Designing a minibinder against 6-phosphogluconolactonase

The target is 6-phosphogluconolactonase from Methylococcaceae, an enzyme of the pentose phosphate pathway. Everything here, structures and outcomes alike, is computed; no assay has tested any of it.

The target sequence: MSERELFIAGDADDLAREAAVRFLDAAQKSIAERGRCAVALSGGSTPKRLYRLLAQPPYLYAVEWSKVFMFFADERFVPHDDPDSTMLLARETLFDHVPLPPANLFPMPTVGLAPEQAAAEYAATLAEFFAAPLPRFDLILLGMGPDGHTASLFPGFPDYPGSVAAVHGSPKPPPTRLTLTLDAINQAERILFLVTGADKAETLRAVFADPAPTADSLPAARIKAAGTAWLVDPEAGSALI
The starting design, a minibinder: SFLEELKEILKENGFDPDESHYDKVLYLIVQAEIREKGLGLEEIEEFPEKVEENPEEFREEAREKVEEYKREEGR

The two are predicted to dock like this:
Amino acid sequence: MSERELFIAGDADDLAREAAVRFLDAAQKSIAERGRCAVALSGGSTPKRLYRLLAQPPYLYAVEWSKVFMFFADERFVPHDDPDSTMLLARETLFDHVPLPPANLFPMPTVGLAPEQAAAEYAATLAEFFAAPLPRFDLILLGMGPDGHTASLFPGFPDYPGSVAAVHGSPKPPPTRLTLTLDAINQAERILFLVTGADKAETLRAVFADPAPTADSLPAARIKAAGTAWLVDPEAGSALI
Amino acid sequence: SFLEELKEILKENGFDPDESHYDKVLYLIVQAEIREKGLGLEEIEEFPEKVEENPEEFREEAREKVEEYKREEGR
């Protein structure tokens, strides 16, 4: 079995509390060591609970928001006011409620350009911010689908070069996505997987049973940064006991 | 109360006291206390109540942080 770090929470709220504690720890250590914390966010119902909690005491006050820089792990290629936008989700649950400087917010561009141009533009933004061809995020928040996808890296899709890619033909609508690449994600200092629901249980077992993932493995199994932790609810973790 | 006192300081500095600036200034106060004293999470969670119970203790810091907030807002 893989030696992936696993935390099985008591419920979804306990999962969000554990994630908030780990978010704060990552922010505090990254700021102490590097003067900032660069975070890549994901959408979905599980990260939403975390974002709401971070917008409340004690995390609202404890996080040094002026030194937090917000990026995205992926995005639906729709306007940022669309219900499917991860930027909209994060704005409504977190960014509007904490003192994050507007200059510290780096959404993926989705309007007025082709998806490939948007991916290239975001890659250039990352390269400038990190002063390197691949970003080195201090923290990436990821989910996992029942199919084992993470970010917008889907089973059976190609490996993308560089740091950011346009994805076409996503199995779930909307079909066009922007995503950090596998290589960019695997540069991260820390990765937190946030996974809830019984429909993830067998897939999570398959991920944890894959100690040496290959190009044919589930995308979530191919996340192998040393600082990766899996936070799951009891239903998602039910096949791992 | 500290809320009323902070509303007055905000008004003196050109902010609409009916807008929600309280949490942002309180954030600046708490951040300063963390840097100076190393507050733990329980102390941070209780801090809004502590400030309301001891408004005189925090009055001067509140004025300083409203000035800081003013600069951050581009005023």

How does the starting design sit? Its second and third helices lie against a largely nonpolar patch of the target, running from Pro58 through Tyr59, Leu60, Tyr61 and Ala62 to Trp65, with Leu24 and Pro99 close by. On helix 2, binder Tyr27 rests against target Tyr61, Trp65 and Pro99, and its side chain hydrogen-bonds to the backbone of Val63 and Trp65. Leu26 and Val30 lean on Tyr61, and the side chain of Gln31 hydrogen-bonds to that residue's backbone. On helix 3, Leu41 meets Leu24 and Pro58, Ile44 meets Pro58, Tyr61 and Ala62, Glu45 lies on Pro58, and Pro48 touches Tyr61. Each mutant below is made from the incumbent, the best design so far, and is compared with it.

What happens if binder Tyr27, in the middle of helix 2, becomes leucine: Tyr27Leu?
Prediction: the modelled interaction gets much weaker, and the incumbent stays. Tyr27 touches target Tyr61, Trp65 and Pro99 and bonds to the backbone of Val63 and Trp65; with Leu27 the model no longer settles on a reliable placement. Leucine has neither an aromatic ring nor a hydroxyl, which probably accounts for the loss.

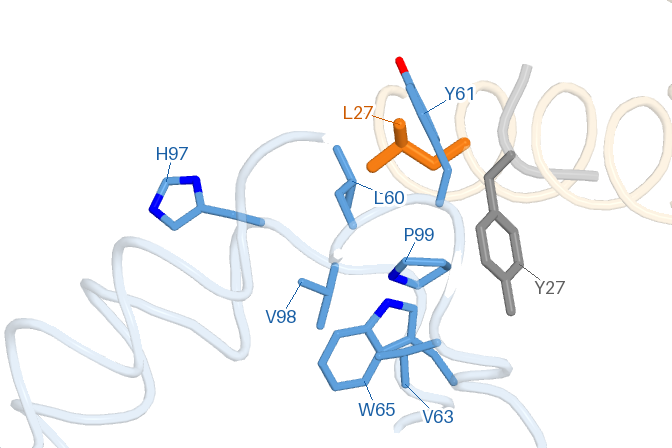
Tyr27Leu, with the old side chain in gray, the new one in orange and target residues, including Tyr61, Val63, Trp65 and Pro99, in blue. Each close-up shows one of several predicted models, with close polar atoms joined by dashes; the text counts only contacts that most of the models share.

And three changes on helix 2 together, Tyr27Val, Val30Leu and Arg35Asn?
Prediction: this mutant is expected to bind more weakly, so the incumbent is kept. Tyr27 has the contacts just described, Val30 leans on target Tyr61, and Arg35 has no lasting contact. None of the three replacements is placed with confidence. Valine, like leucine, lacks the ring and hydroxyl of tyrosine, a likely part of the problem, though the changes are not separated.

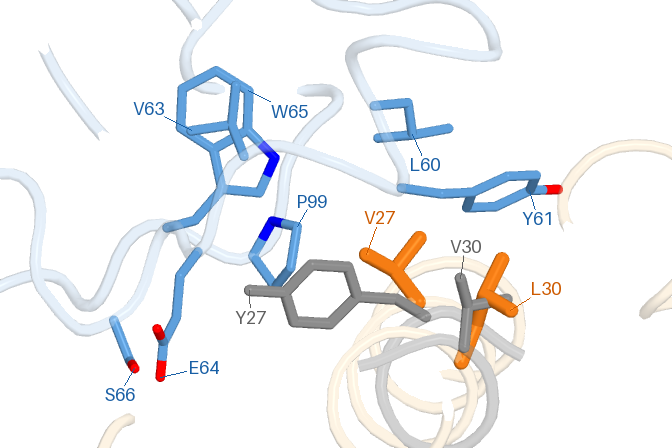
Tyr27Val and Val30Leu, with target residues including Tyr61, Val63, Trp65 and Pro99.

What does one added hydroxyl do on helix 2, in Ala32Ser?
Prediction: almost nothing; the mutant scores level with the incumbent, which stays. Neither alanine nor serine holds a lasting contact with the target here, so a small change of polarity has little to act on.

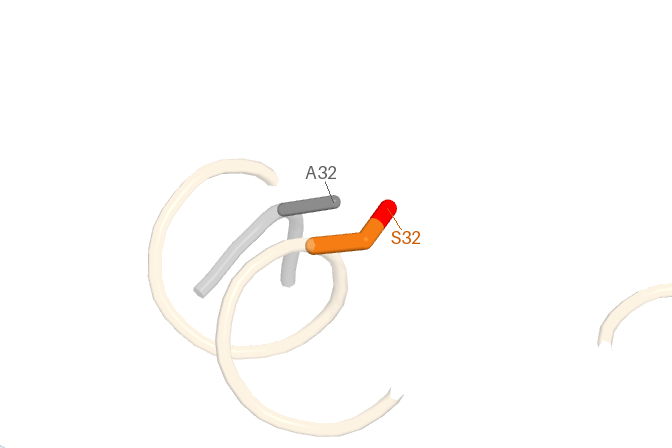
Ala32Ser, with no target residue close enough to be drawn.

Now Ile34Ala on helix 2, with Ile44Met and Glu45Ala on helix 3. Stronger or weaker?
Prediction: a plain predicted loss, and the incumbent stands. Ile34 only grazes target Tyr61 and Ala62, while Ile44 rests on Pro58, Tyr61 and Ala62, and Glu45 on Pro58. The new side chains have no dependable placement. Alanine is smaller than either residue it replaces, so lost contact surface may contribute, but no single change can be blamed.

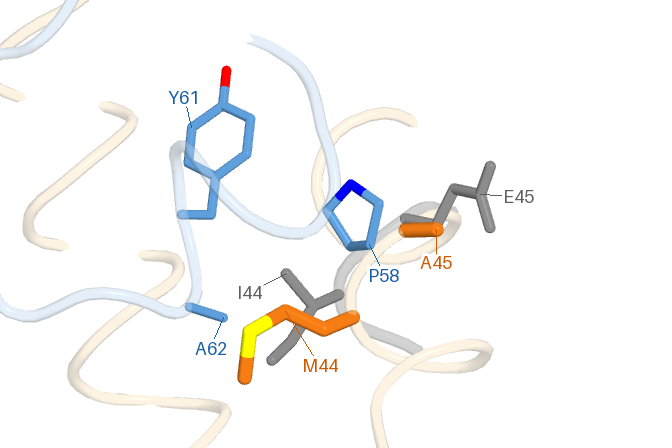
Ile44Met and Glu45Ala, with target Pro58, Tyr61 and Ala62.

What about four changes along helix 2: Lys24Gln, Gln31Asn, Ala32Ser and Ile34Val?
Prediction: the mutant is predicted to bind more tightly and becomes the incumbent. The side chain of Asn31 now hydrogen-bonds to the backbone of target Tyr61 and Val63, where Gln31 reached only Tyr61. Val34 still grazes Tyr61 but no longer Ala62, positions 24 and 32 stay without lasting contact, and Leu41, itself unchanged, gains target Tyr59. The extra hydrogen bond may help, yet the gain belongs to the set.

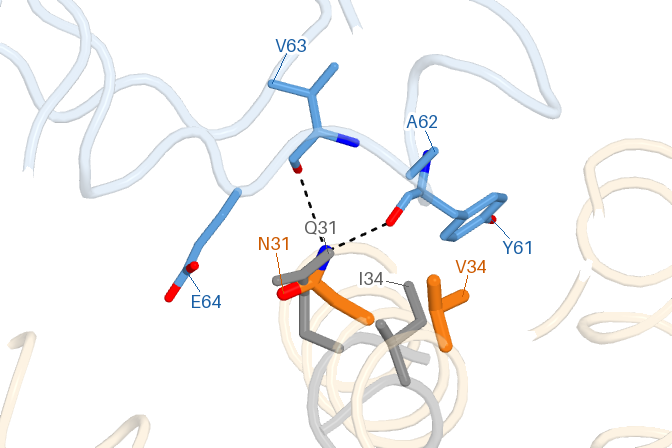
Gln31Asn and Ile34Val, with target Tyr61, Ala62, Val63 and Glu64.

Take Gly14Asp in a loop, Tyr27Leu and Asn31Met on helix 2, and Leu41Asn on helix 3. Where does this mutant land?
Prediction: it scores far below the incumbent, which is retained. Tyr27 (now also touching target Leu60), Asn31 and Leu41 all hold contacts in the incumbent; Gly14 holds none. No new side chain is placed reliably. Tyr27Leu costs a great deal by itself in the starting design, so it is a probable contributor here, though the other three are not tested apart.

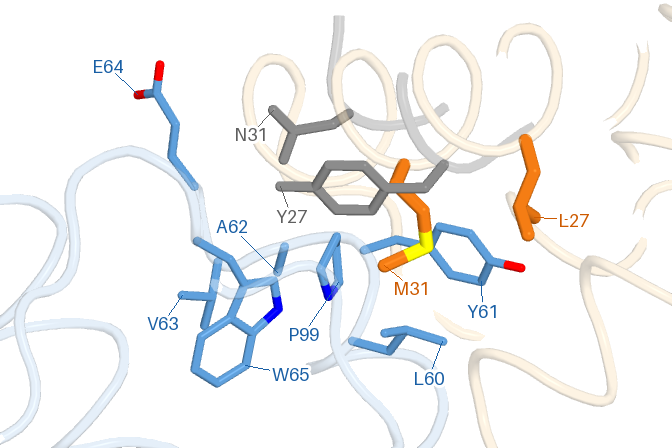
Tyr27Leu and Asn31Met, the variant laid onto the earlier design's pose, with target residues including Leu60, Tyr61, Val63 and Trp65.

Can Val30Ser, Val34Ile and Pro48Glu share one mutant?
Prediction: binding is predicted to be greatly diminished, and the incumbent remains. Val30 and Pro48 both lie against target Tyr61, and Val34 grazes it; afterwards none of the three positions has a trustworthy pose. Serine and glutamate are more polar than the residues they replace, which may suit the face of Tyr61 less well, but the changes arrive together.

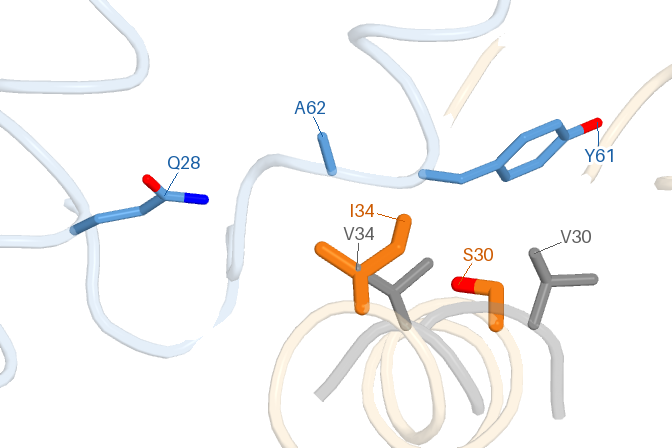
Val34Ile and Val30Ser, with target Gln28, Tyr61 and Ala62.

Leu26Trp, Arg35Asn, Leu41Met and Ile44Val: what does this combination do?
Prediction: a large predicted loss; the incumbent is unchanged. Here Arg35 forms a salt bridge with target Glu64, Leu41 rests on Pro58 and Tyr59, Ile44 covers Pro58, Tyr61 and Ala62, and Leu26 merely grazes Tyr61. The model cannot place the replacements with confidence. Asparagine is uncharged and cannot form that salt bridge, one plausible factor among four changes.

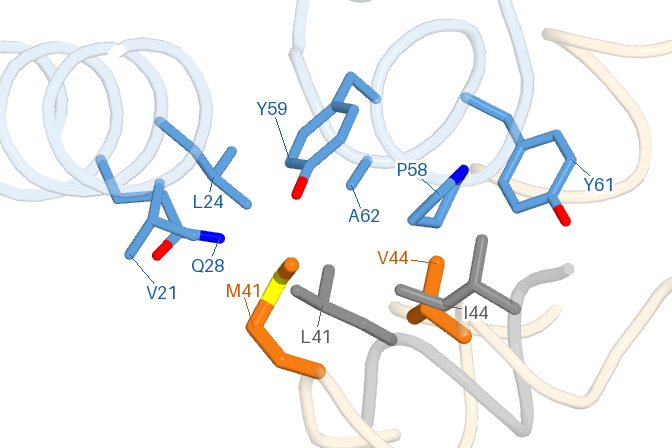
Leu41Met and Ile44Val, with target residues including Leu24, Pro58, Tyr59, Tyr61 and Ala62.

Suppose the ring at position 27 stays but its hydroxyl goes, in Tyr27Phe, alongside Leu41Tyr and Glu45Arg on helix 3?
Prediction: the modelled interaction gets far weaker, and the incumbent holds. Tyr27 loses its hydrogen bonds to the backbone of target Val63 and Trp65, and no confident arrangement replaces the earlier contacts of Leu41 and Glu45 with Pro58. Phenylalanine's side chain cannot hydrogen-bond as tyrosine's does, a likely cost, but the helix 3 changes may matter as much.

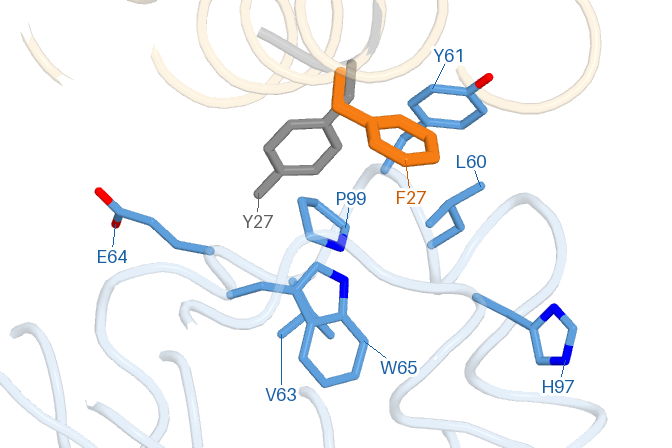
Tyr27Phe, the variant laid onto the earlier design's pose, with target residues including Tyr61, Val63, Trp65 and Pro99.

What can Leu3Lys do, out on helix 1?
Prediction: it is predicted to boost binding, and this mutant becomes the incumbent. Neither leucine nor lysine has a lasting contact with the target, so the contacts do not explain the gain.

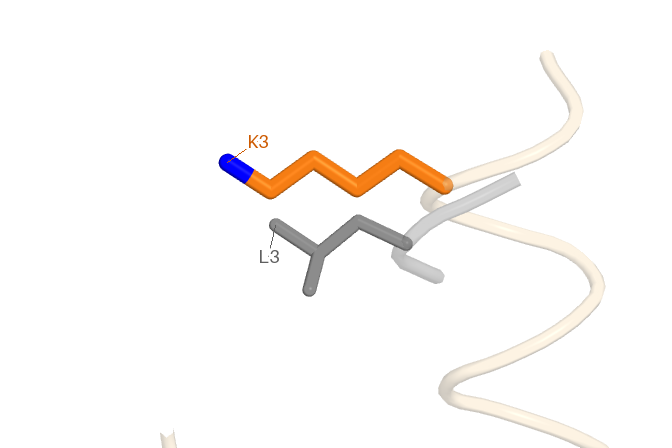
Leu3Lys, with no target residue close enough to be drawn.

Next, Asn31Met on helix 2 with Leu41Asp and Pro48Leu on helix 3?
Prediction: the mutant scores far below the incumbent, which stays. Asn31 gives up its hydrogen bonds to the backbone of target Tyr61 and Val63, Leu41 its contact with Pro58 and Tyr59, and Pro48 its contact with Tyr61, with no reliable pose in return. Aspartate puts a charge where a nonpolar side chain met the target, a probable but unisolated cause.

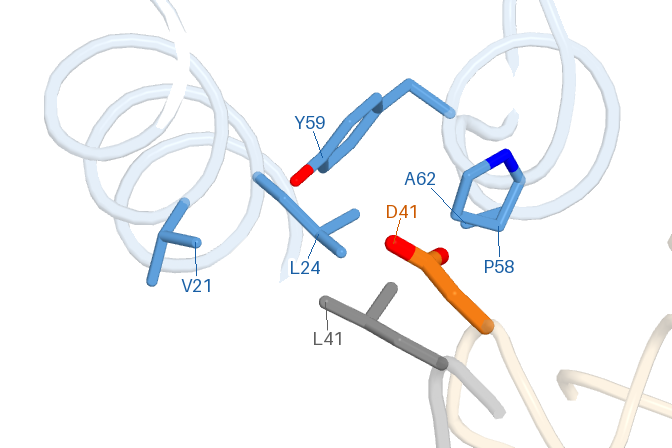
Leu41Asp, the variant laid onto the earlier design's pose, with target residues including Leu24, Pro58 and Tyr59.

And Leu26Lys on its own?
Prediction: it is predicted to bind more weakly, so the incumbent is kept. Leucine and lysine both make only slight contact with target Tyr61, and the listed contacts therefore do not account for the drop.

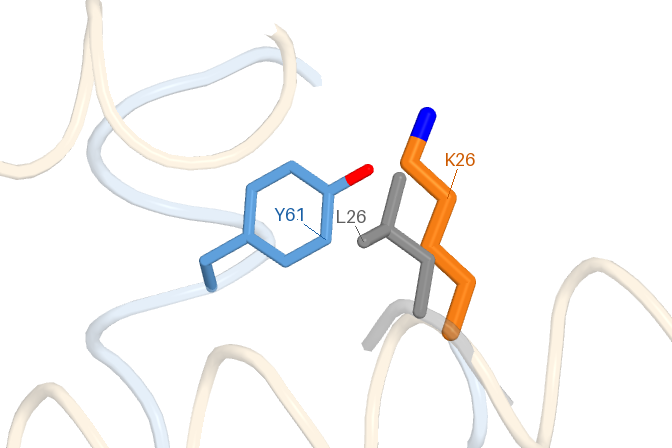
Leu26Lys, with target Tyr61.

What do three arginines do on helix 2, in Gln24Arg, Leu26Arg and Tyr27Arg?
Prediction: a large predicted loss, with the incumbent retained. Gln24 grazes target Pro99, Leu26 grazes Tyr61, and Tyr27 supplies the broad contact and hydrogen bonds seen earlier; the arginines find no confident placement. Arginine lacks tyrosine's aromatic ring, which probably hurts at position 27, though the three are not separated.

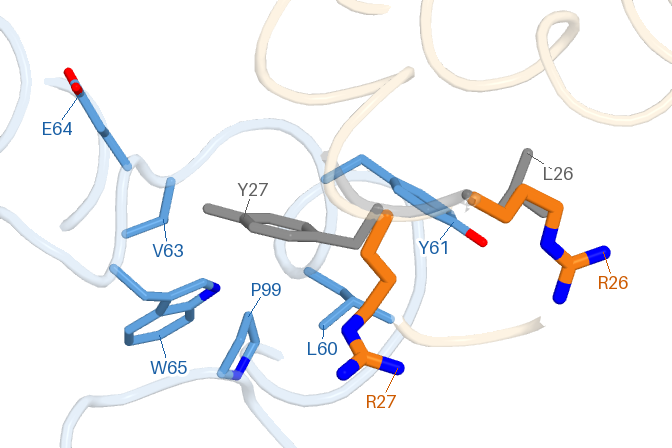
Tyr27Arg and Leu26Arg, the variant laid onto the earlier design's pose, with target residues including Tyr61, Val63, Trp65 and Pro99.

How does Leu26Lys fare alongside Asp23Asn and Pro48Val?
Prediction: the modelled interaction gets stronger, and this mutant becomes the incumbent. Lys26 now lies firmly against target Tyr61, Val48 keeps the contact Pro48 had there, and position 23 still touches nothing lastingly. Tyr27 loses Leu60 but keeps its other contacts. Since Leu26Lys alone is predicted to weaken binding, the gain depends on its companions, and which one matters is unresolved.

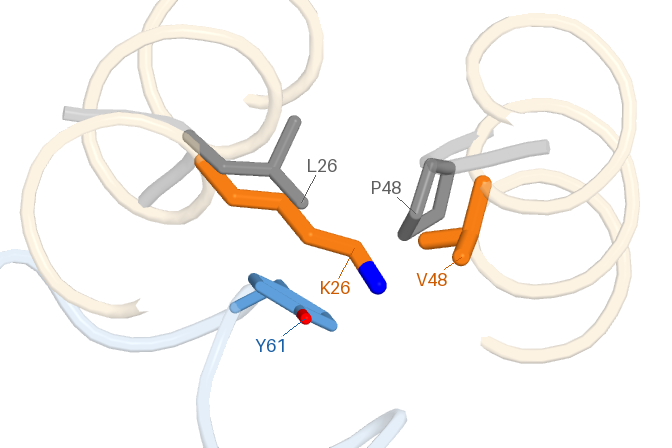
Pro48Val and Leu26Lys, with target Tyr61.

Could an aromatic residue work one turn along the helix, with Tyr27Glu, Asn31Tyr and Glu45Met?
Prediction: this mutant is expected to bind much more weakly, and the incumbent stays. Tyr31 does touch target Tyr61, Trp65 and Pro99, and it hydrogen-bonds to Trp65 and the backbone of Leu60. Met45 reaches Pro57 as well as Pro58. But Glu27 keeps only Tyr61, and Lys26 loses that residue. The new contacts do not make up the deficit, perhaps because a charged, non-aromatic Glu27 replaces tyrosine; the changes remain entangled.

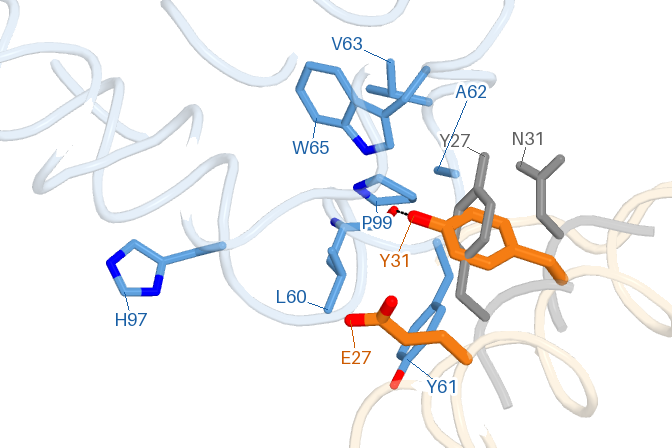
Tyr27Glu and Asn31Tyr, with target residues including Leu60, Tyr61, Trp65 and Pro99.

What follows from Arg35Ser, Ile44Val and Glu45Val?
Prediction: binding is predicted to fall sharply, leaving the incumbent in place. Ser35 keeps a hydrogen bond to target Glu64 but not the salt bridge, Val44 keeps Ala62 but loses Pro58 and Tyr61, and Val45 still meets Pro58. Valine is smaller than isoleucine, so reduced contact may contribute, as may the lost charge pair.

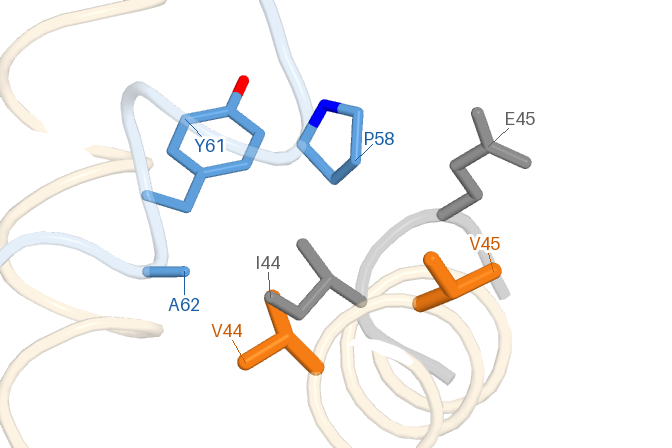
Ile44Val and Glu45Val, with target Pro58, Tyr61 and Ala62.

Finally for helix 4, does reversing a charge matter in Glu61Lys, a change in the binder?
Prediction: hardly at all; the mutant scores about the same, and the incumbent stays. Neither side chain has a lasting contact with the target, which fits the flat result.

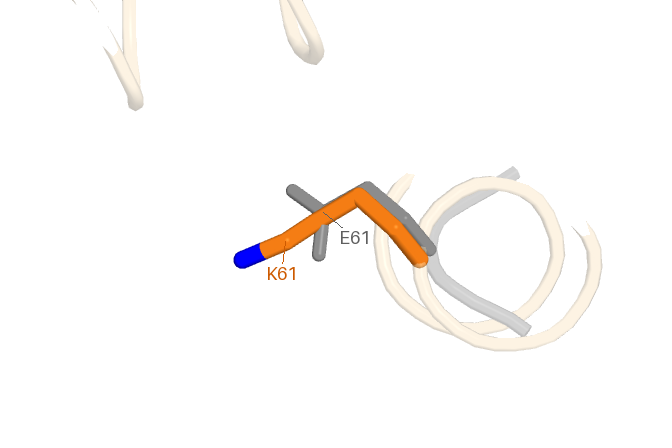
Glu61Lys, with no target residue close enough to be drawn.

The overall best is therefore the mutant that brought in Asp23Asn, Leu26Lys and Pro48Val, on top of the earlier gains. It is predicted to bind far more tightly than the starting design.

The final design: SFKEELKEILKENGFDPDESHYNQVKYLIVNSEVREKGLGLEEIEEFVEKVEENPEEFREEAREKVEEYKREEGR

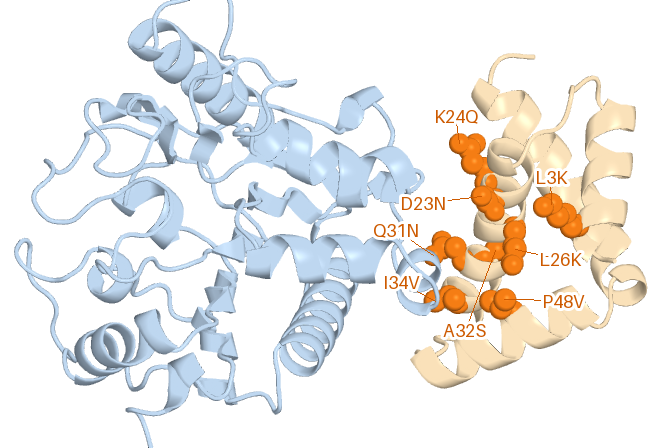
The whole final complex, target in pale blue and binder in pale orange, with the side chains that differ from the start as orange spheres.

What, then, does this target want from a binder? The predictions favor tyrosine at position 27, where a ring and a hydroxyl serve target Tyr61, Trp65, Pro99 and the backbone of Val63. Leucine there is costly by itself; valine, phenylalanine, arginine and glutamate appear only in losing combinations. Position 31 favors a short polar side chain, asparagine, that bonds to the backbone of Tyr61 and Val63; methionine and tyrosine both sit in losing sets. Position 35 favors a positive charge facing Glu64.

On helix 3, the predictions favor keeping Leu41 and Ile44 as nonpolar cover for Pro58 and its neighbors, and Glu45 beside Pro58; every replacement tried at these sites comes in a weaker mutant, always with other changes. Around Tyr61, Val30 is best left alone, valine works at 48, and lysine at 26 helps only in company. Away from the interface, changes can be neutral, as at 32 and 61, or helpful without visible cause, as at 3. Above all, avoid giving up Tyr27, and be wary of trading nonpolar contacts on helix 3 for charge.